# Mutations in a minibinder designed against bacterial ribosome hibernation promoting factor

A tyrosine set among arginines on a helix is the most distinctive residue of this site on bacterial ribosome hibernation promoting factor. Beside the helix lie a proline-bearing loop and the edge of a strand. All structures and outcomes described here are computational predictions, and none comes from an assay.

Target sequence: MNLQIQSHDFALTEGLRQHVETRLACALNHGQEVVTRIVVRLADVNGPRGGEDKSCSIEVRIKGAPALVVEDTQSDLYVAVDRASGRIGRTLDRYLARRREAAMPAASQQPSPAEERP

Starting binder, 73 residues: QFWDKFSPRMRREFLYYYRRLGPKYYEELYQVMYLIYLLVIDEEEEIDEEEEEDYIATIDYNMKPLLRAVLSQ

A model of the two together, with the target as the first chain:
């Protein structure tokens, strides 16, 4: 998996980089064979009061498929990373599970492979 | 391939965009429609509001280039 982390208007600390890497490795573990690239964008979203103004967006590129994306905004950037990582992992898990189901015939409805011999 | 698995509503949406985009965007349009089928089409499944928002956001993200292409015509 190729991971790219981008930060807007602040310096990316080693601690934060490692946190992102750890969280995404856990969240995307089931997709290792199909995930080709991950882009994480960390930003201070426009907030005149500075409340929930730290955002984490994650784009996951999948071999032969459209990208999956998520965005989470919090007052704490580590929390935004944690939440966004969990949410994109859930989307990936659903994508993979549903793709597997769609590729399989209904188990009780499909003729056996022997019935489709050449 | 998966045309037979699309609902009549999904087929109408596909044809609407295909007529406007032309054959050069066929694969991209097909991939987005397949994504919709995988992420949101299930009458019996319970999906919480946050999950649904995430799936729709993913679909919208992938639709943007197609919508821009339609509008630029």
């Amino acid at each position: 998996m190729n991971l790219q982390i981008q930060s807007h208007d602040f310096a990316l600390t080693e601690g934060l980089r490692q946190h992102v890497e750890t969280r995404l490795a856990c969240a995307l573990n089931h997709g290792q064979e199909v995930v080709t690239r991950i882009v994480v964008r960390l930003a201070d979203v426009n907030g005149p009061r500075g409340g929930e103004d730290k955002s984490c967006s994650i784009e996951v590129r999948i071999k032969g498929a459209p990208a999956l994306v998520v965005e989470d905004t919090q007052s704490d950037l580590y929390v935004a990373v944690d939440r966004a990582s969990g949410r994109i992992g859930r989307t990936l898990d659903r994508y993979l599970a549903r793709r597997r189901e769609a590729a399989m015939p209904a188990a009780s409805q499909q003729p056996s492979p022997a019935e489709e011999r050449p | 391939q998966f045309w037979d698995k699309f609902s009549p509503r999904m087929r109408r949406e596909f044809l609407y965009y295909y007529r406007r985009l032309g054959p050069k965007y066929y694969e991209e349009l097909y991939q987005v429609m397949y994504l919709i089928y995988l992420l949101v089409i299930d009458e019996e499944e319970e999906i919480d509001e946050e999950e649904e928002e995430d799936y729709i956001a993913t679909i919208d993200y992938n639709m943007k280039p197609l919508l821009r292409a339609v509008l630029s015509q």

In the starting complex, the binder's second helix lies against target Pro66, Tyr95 and Arg98. Its third helix presents acidic side chains to target Arg83, Arg87 and Arg90, then continues past target Leu68 and Val69. Every mutation is in the binder, and each variant is compared with its parent, the best design up to that point.

## 1. Positions 31, 47 and 54

Mutating glutamine 31 to asparagine, isoleucine 47 to leucine and aspartate 54 to proline gives a far poorer predicted binder. The pose shifts, position 54 loses its salt bridges to target Arg87 and Arg90, and position 31 only grazes target Pro66. Proline removes a charge and may distort the third helix, although its effect cannot be separated from the others. The starting design remains the parent.

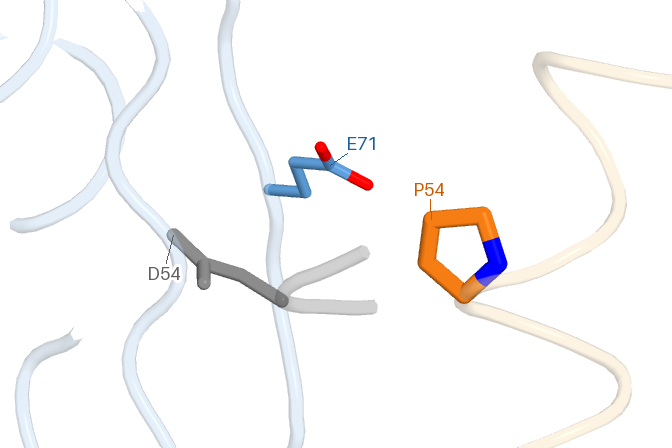
Aspartate 54 to proline near target Glu71, with the old binder overlaid on the new pose; close-ups show old side chains in gray, new ones in orange and target residues in blue. Each close-up shows one of several predicted models, with close polar atoms joined by dashes; the text counts only contacts that most of the models share.

## 2. Position 58

Threonine 58 to tyrosine is predicted to be severely damaging. The threonine packs against target Leu68 and hydrogen-bonds to the backbone of target Val69, whereas the variant cannot be placed with confidence. A short hydroxyl-bearing side chain suits a close approach to a strand edge, and the tyrosine ring is probably too large.

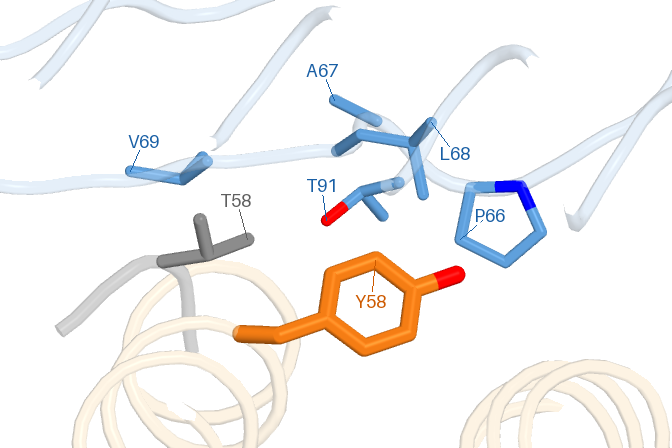
Threonine 58 to tyrosine, with target Pro66, Ala67, Leu68, Val69 and Thr91.

## 3. Position 5

Lysine 5 to tryptophan leaves the ranking about unchanged. The lysine merely brushes target Ala102, and the tryptophan finds no lasting partner, so the added hydrophobic surface appears to go unused. The mutation is not retained.

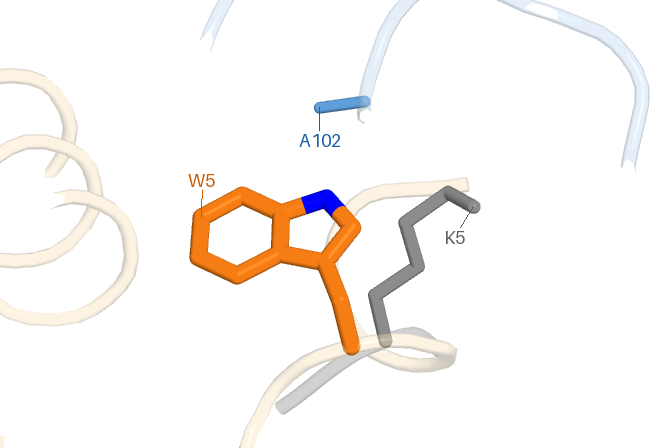
Lysine 5 to tryptophan, with target Ala102.

## 4. Position 41

Isoleucine 41 to serine is computed to be favorable. The loop residue gives up a backbone hydrogen bond to target Arg98, and some packing is lost elsewhere. However, binder Val32, Leu35 and Leu39 gain packing against target Pro66, Leu68 and Thr91, respectively. A small polar residue in the loop may let the preceding helix settle more closely. This variant becomes the parent.

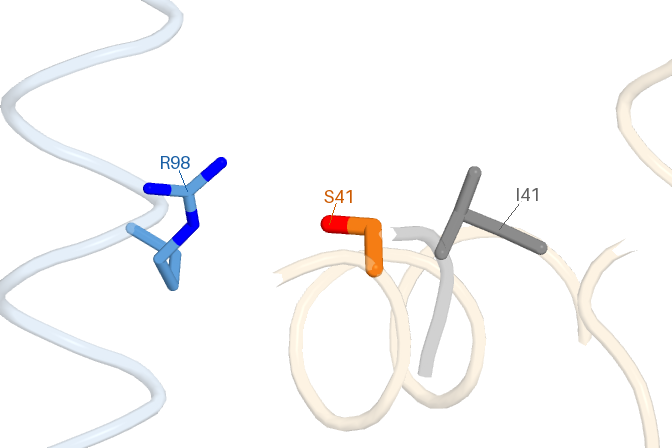
Isoleucine 41 to serine, with target Arg98.

## 5. Positions 50, 57 and 61

With glutamate 50 to leucine, alanine 57 to glycine and tyrosine 61 to methionine, the design ranks far worse. The pose moves, and leucine cannot replace the glutamate's salt bridges to target Arg83 and Arg87. Methionine still packs on target Glu59 and Val69 but loses the hydrogen bond to the former. Glycine may also loosen the helix, so several causes are plausible.

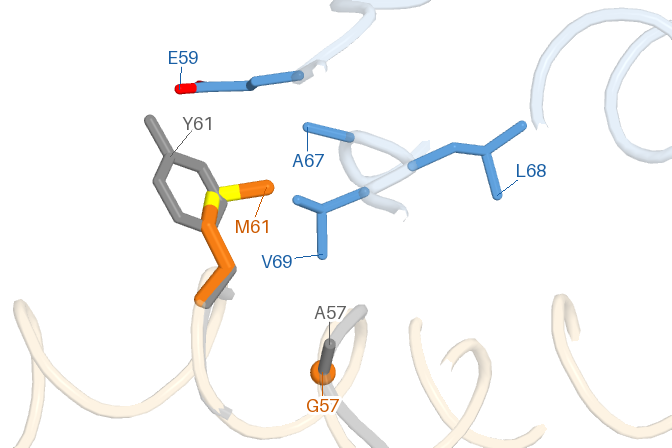
Tyrosine 61 to methionine and alanine 57 to glycine, with target Glu59, Ala67, Leu68 and Val69 and the old binder overlaid on the new pose.

## 6. Position 32

Valine 32 to phenylalanine makes the design much less likely to bind, by the model. Both residues pack on target Pro66, but binder Leu35 now loses target Leu68 and Tyr95. The larger ring probably holds this part of the helix away from the hydrophobic patch.

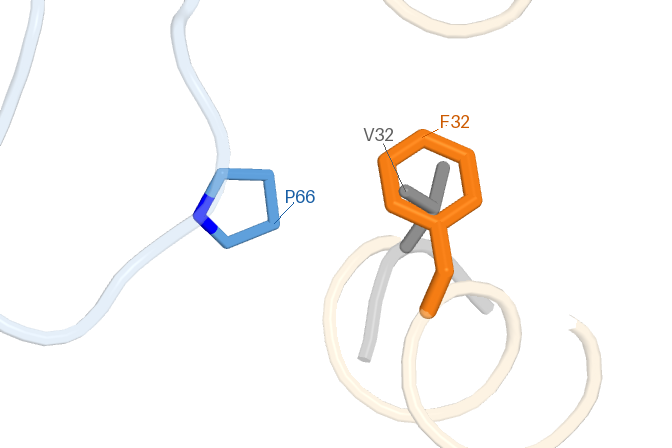
Valine 32 to phenylalanine, with target Pro66.

## 7. Position 35

Leucine 35 to aspartate is computed to be unfavorable. Aspartate stays against target Pro66 and Tyr95 but no longer reaches target Leu68. Shorter reach and the cost of placing a charge among nonpolar side chains are likely explanations.

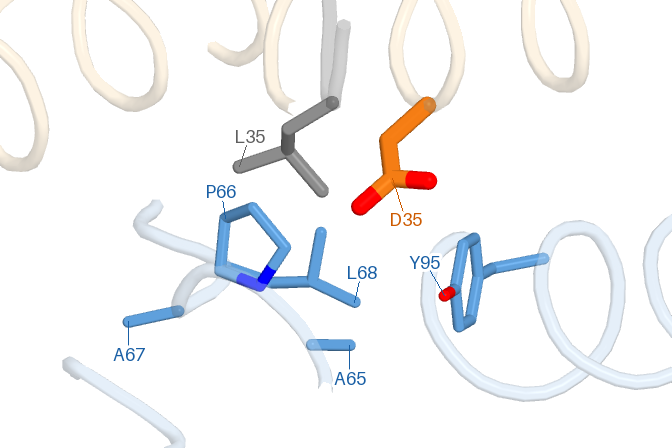
Leucine 35 to aspartate, with target Pro66, Leu68 and Tyr95.

## 8. Position 39

A far poorer predicted binder results from leucine 39 to glutamine. Leucine packs against target Thr91, Arg94 and Tyr95 and makes a backbone hydrogen bond to that arginine, while glutamine keeps only the tyrosine contact. Binder Thr58 also loses target Leu68. New contacts with the target's C-terminal tail do not compensate, suggesting that nonpolar packing here helps seat both helices.

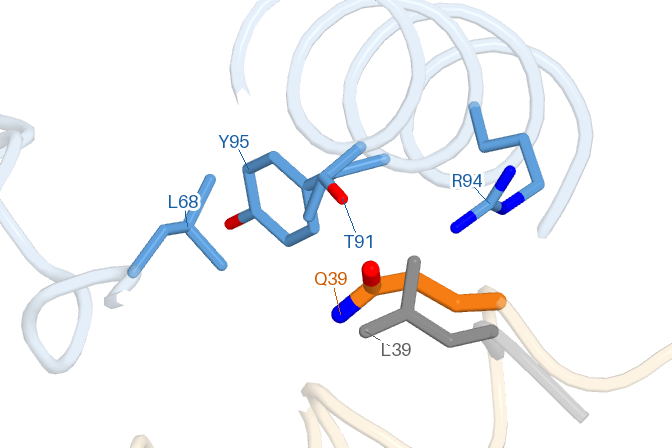
Leucine 39 to glutamine, with target Leu68, Thr91, Arg94 and Tyr95 and the old binder overlaid on the new pose.

## 9. Position 51

The variant carrying glutamate 51 to asparagine ranks worse. Glutamate forms salt bridges with target Arg90 and Arg94, whereas the shorter, neutral asparagine holds no stable contact. Losing charge complementarity with this basic helix probably accounts for the decline.

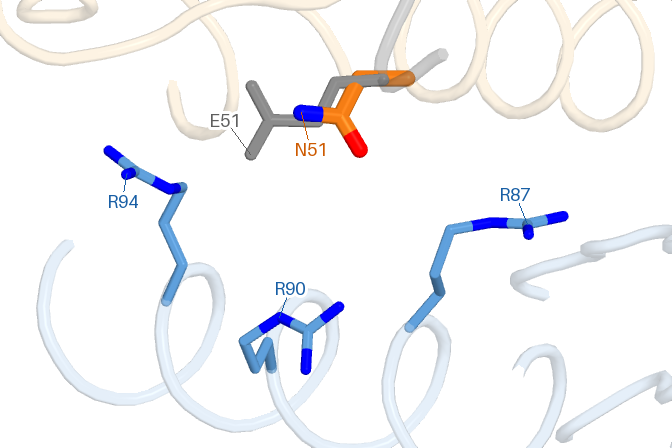
Glutamate 51 to asparagine, with target Arg87, Arg90 and Arg94.

## 10. Positions 35, 40 and 43

Together, leucine 35 to methionine, valine 40 to isoleucine and glutamate 43 to leucine are predicted to be advantageous. Methionine preserves the packing on target Pro66, Leu68 and Tyr95, as suits a flexible nonpolar side chain. Position 40 stays clear of the target, and the new leucine just reaches target Arg94.

Farther along, binder Tyr61 gains a hydrogen bond to target Arg61 and binder Asn62 packs on target Ala67, although binder Glu45 and Glu51 lose their salt bridges to target Arg94. No single mutation can be credited, and all three pass into the new parent.

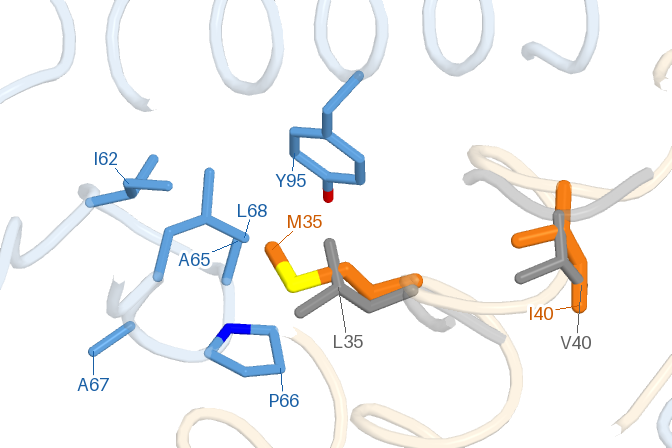
Leucine 35 to methionine and valine 40 to isoleucine, with target Pro66, Leu68 and Tyr95 and the old binder overlaid on the new pose.

## 11. Positions 35, 38 and 50

The combination of methionine 35 to glutamine, leucine 38 to tyrosine and glutamate 50 to tryptophan is computed to be highly unfavorable. Glutamine retains the packing and adds a hydrogen bond to the backbone of target Pro66. Position 38, however, trades target Tyr95, Arg98 and Arg99 for target Ala102, and position 50 loses its salt bridges to target Arg83 and Arg87. These losses are the more evident liabilities, though neither is isolated.

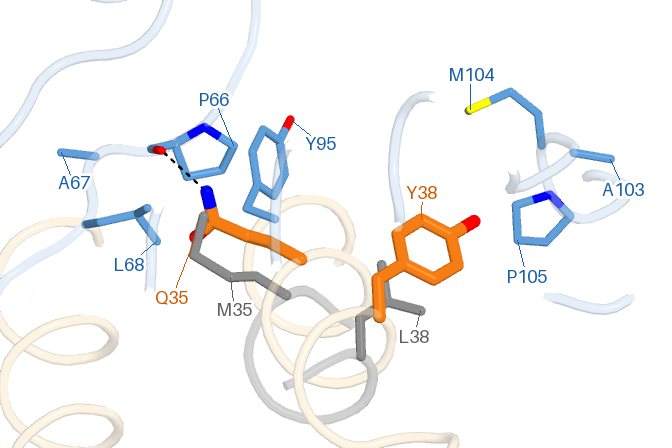
Methionine 35 to glutamine and leucine 38 to tyrosine, with target Pro66, Leu68, Tyr95 and Met104.

## 12. Position 14

Phenylalanine 14 to aspartate is predicted to be very damaging. Neither residue makes a persistent contact with the target, yet the pose changes, and binder Met35 and Leu39 lose target Leu68 and Thr91, respectively. The phenylalanine in the first helix may support the binder's own fold, which a charged replacement could disturb.

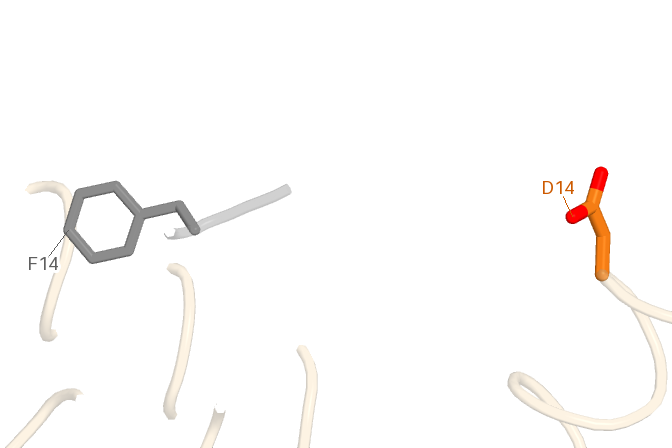
Phenylalanine 14 to aspartate, with the old binder overlaid on the new pose and no target residue near enough to draw.

## 13. Positions 32, 41 and 71

The design becomes far less likely to bind, by the model, with valine 32 to threonine, serine 41 to isoleucine and leucine 71 to glutamate. Threonine scarcely meets target Pro66, and isoleucine loses the hydrogen bond that serine makes to target Arg98 in this parent. In the shifted pose, binder Leu39 releases target Thr91 and Arg94. This agrees with the earlier preference for serine, but the other mutations may contribute, even though position 71 lies outside the interface.

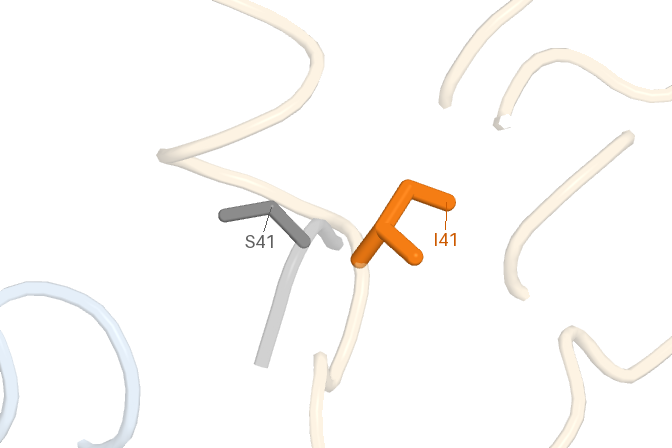
Serine 41 to isoleucine, with the old binder overlaid on the new pose and no target residue near enough to draw.

## 14. Positions 18, 38 and 39

Tyrosine 18 to phenylalanine, leucine 38 to isoleucine and leucine 39 to tyrosine together rank far worse. No reliable pose emerges, so the new contacts cannot be read. In the parent, binder Tyr18 rests on target Pro113 and the leucines both pack against target Tyr95. Different branching at 38 or a bulky ring at 39 could spoil that fit.

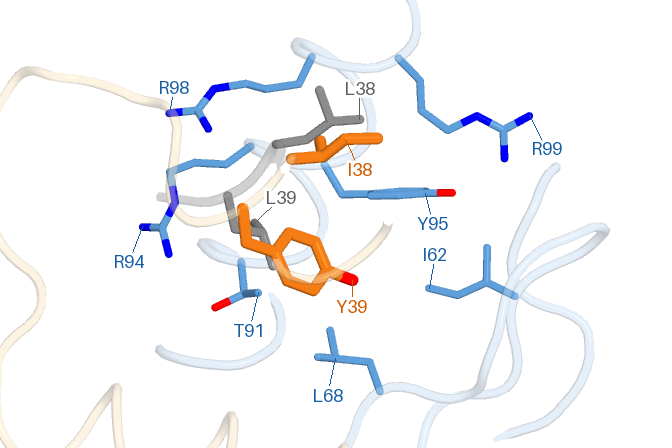
Leucine 39 to tyrosine and leucine 38 to isoleucine, with target Leu68, Thr91, Arg94, Tyr95, Arg98 and Arg99.

## 15. Position 33

Methionine 33 to tyrosine is predicted to be tolerated, with little change in rank. Neither side chain engages the target consistently, which probably explains why a ring is accepted here but not at neighboring position 32. The parent is kept.

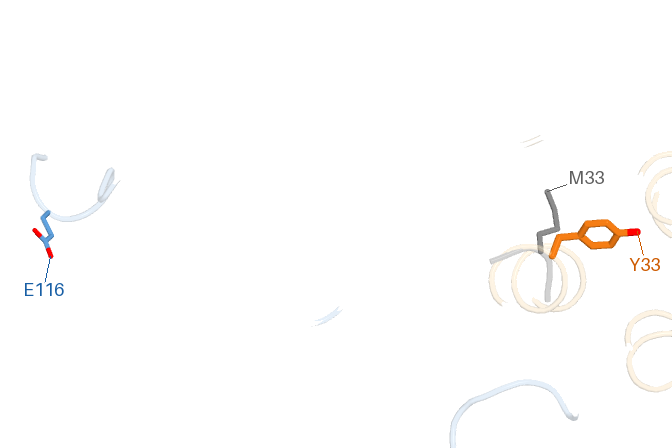
Methionine 33 to tyrosine, with target Glu116.

## 16. Position 61

After tyrosine 61 to histidine, the design is about as likely to bind, by the model. Histidine keeps the packing on target Glu59 and Val69, loses target Ala67, and hydrogen-bonds to target Glu59 in place of target Arg61. Either polar ring seems suited to this partly charged strand surface. The parent retains tyrosine.

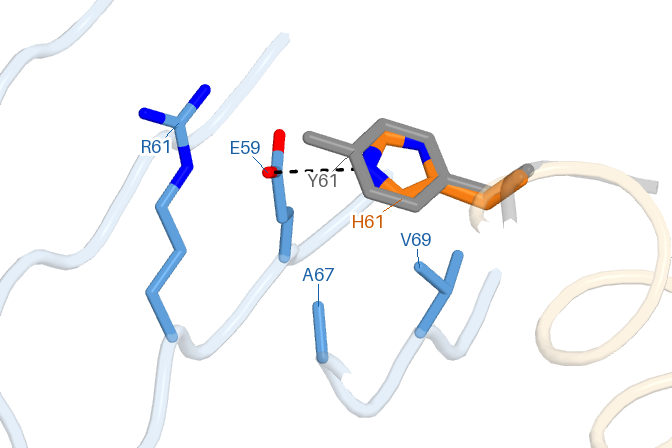
Tyrosine 61 to histidine, with target Glu59, Arg61, Ala67 and Val69.

## 17. Positions 18, 38 and 42

Combining tyrosine 18 to aspartate, leucine 38 to alanine and aspartate 42 to serine yields a poorer predicted binder. Alanine keeps the backbone hydrogen bond to target Arg98 but loses the packing on target Tyr95, Arg98 and Arg99. Serine gives up the salt bridge to target Arg98. Position 18 exchanges packing on target Pro113 for a salt bridge to target Arg117, which apparently does not offset the combined losses.

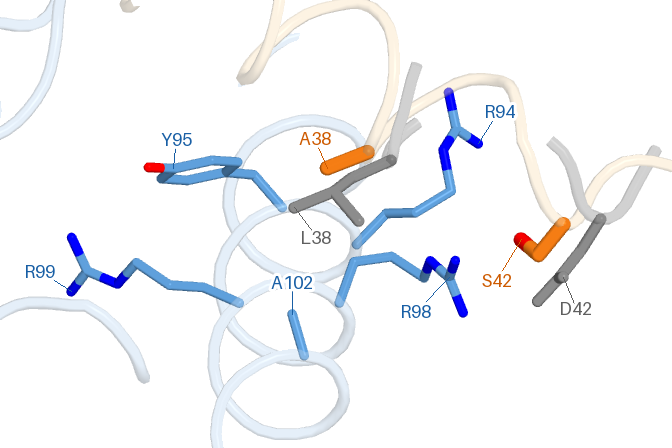
Leucine 38 to alanine and aspartate 42 to serine, with target Tyr95, Arg98 and Arg99.

## 18. Positions 2, 6 and 69

Phenylalanine 2 to methionine, phenylalanine 6 to leucine and alanine 69 to lysine are jointly computed to be about neutral. Position 2 loses its packing on target Pro111, while the other two remain out of contact. Binder Glu51 regains its salt bridge to target Arg94. The contact with the tail appears dispensable, and the parent is unchanged.

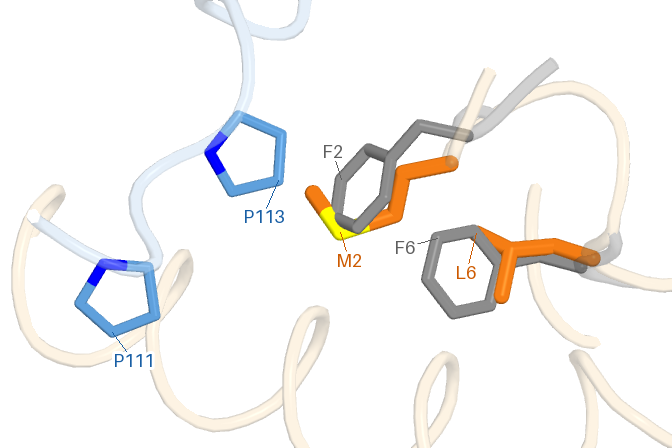
Phenylalanine 2 to methionine and phenylalanine 6 to leucine, with target Pro111 and Pro113.

## 19. Positions 38, 39 and 61

With leucine 38 to glutamine, leucine 39 to glutamine and tyrosine 61 to tryptophan, the variant ranks much worse. Neither glutamine packs on target Tyr95, and binder Thr58 loses target Leu68. Tryptophan packs on target Arg41, Glu59 and Val69 and hydrogen-bonds to that glutamate, but its own effect is unresolved. Glutamine at 39 is very unfavorable alone in an earlier parent and could explain much of this result.

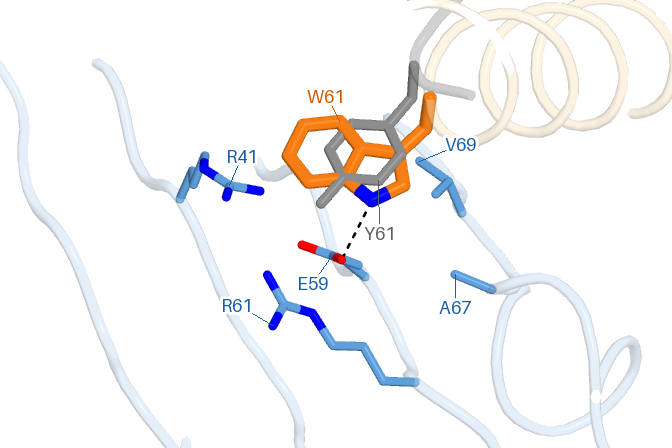
Tyrosine 61 to tryptophan, with target Arg41, Glu59, Arg61, Ala67 and Val69.

## The resulting design

Variant 10 is the best overall and ranks better than the starting design, with a confidently predicted interface. It carries leucine 35 to methionine, valine 40 to isoleucine, isoleucine 41 to serine and glutamate 43 to leucine.

Final sequence: QFWDKFSPRMRREFLYYYRRLGPKYYEELYQVMYMIYLLISDLEEEIDEEEEEDYIATIDYNMKPLLRAVLSQ

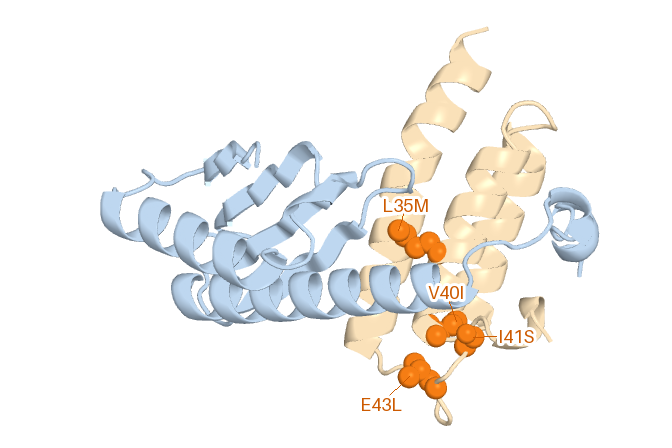
The final complex, with the target in pale blue, the binder in pale orange and side chains that differ from the start as orange spheres.

## What the target asks of a binder

The predictions favor a closely fitted nonpolar surface over target Pro66, Leu68, Thr91 and Tyr95. On the binder, this means a compact valine at 32, methionine or leucine at 35, and leucine at 39. Leucine also appears suited to 38, although every replacement there accompanies other mutations. In the following loop, serine is preferred to isoleucine at 41, beside target Arg98.

Around this patch, the predictions favor acidic side chains facing the target's arginines. Binder Glu51 has direct support from a single mutation, while the evidence for binder Asp42, Glu50 and Asp54 comes from combined variants. Along the target's strands, the preferred binder residues are a small threonine at 58, bonded to the backbone of target Val69, and tyrosine or histidine at 61.

The changes to avoid, by these predictions, are large rings at binder positions 32 and 58, a negative charge at 35, a polar replacement at 39, and removal of the acids facing the basic helix. Binder positions 2, 5, 6, 33 and 69 accept the substitutions tried without a predicted gain. Distance from the target is no assurance of tolerance, however, and the predictions favor keeping binder Phe14, probably because it supports the fold that presents the interface.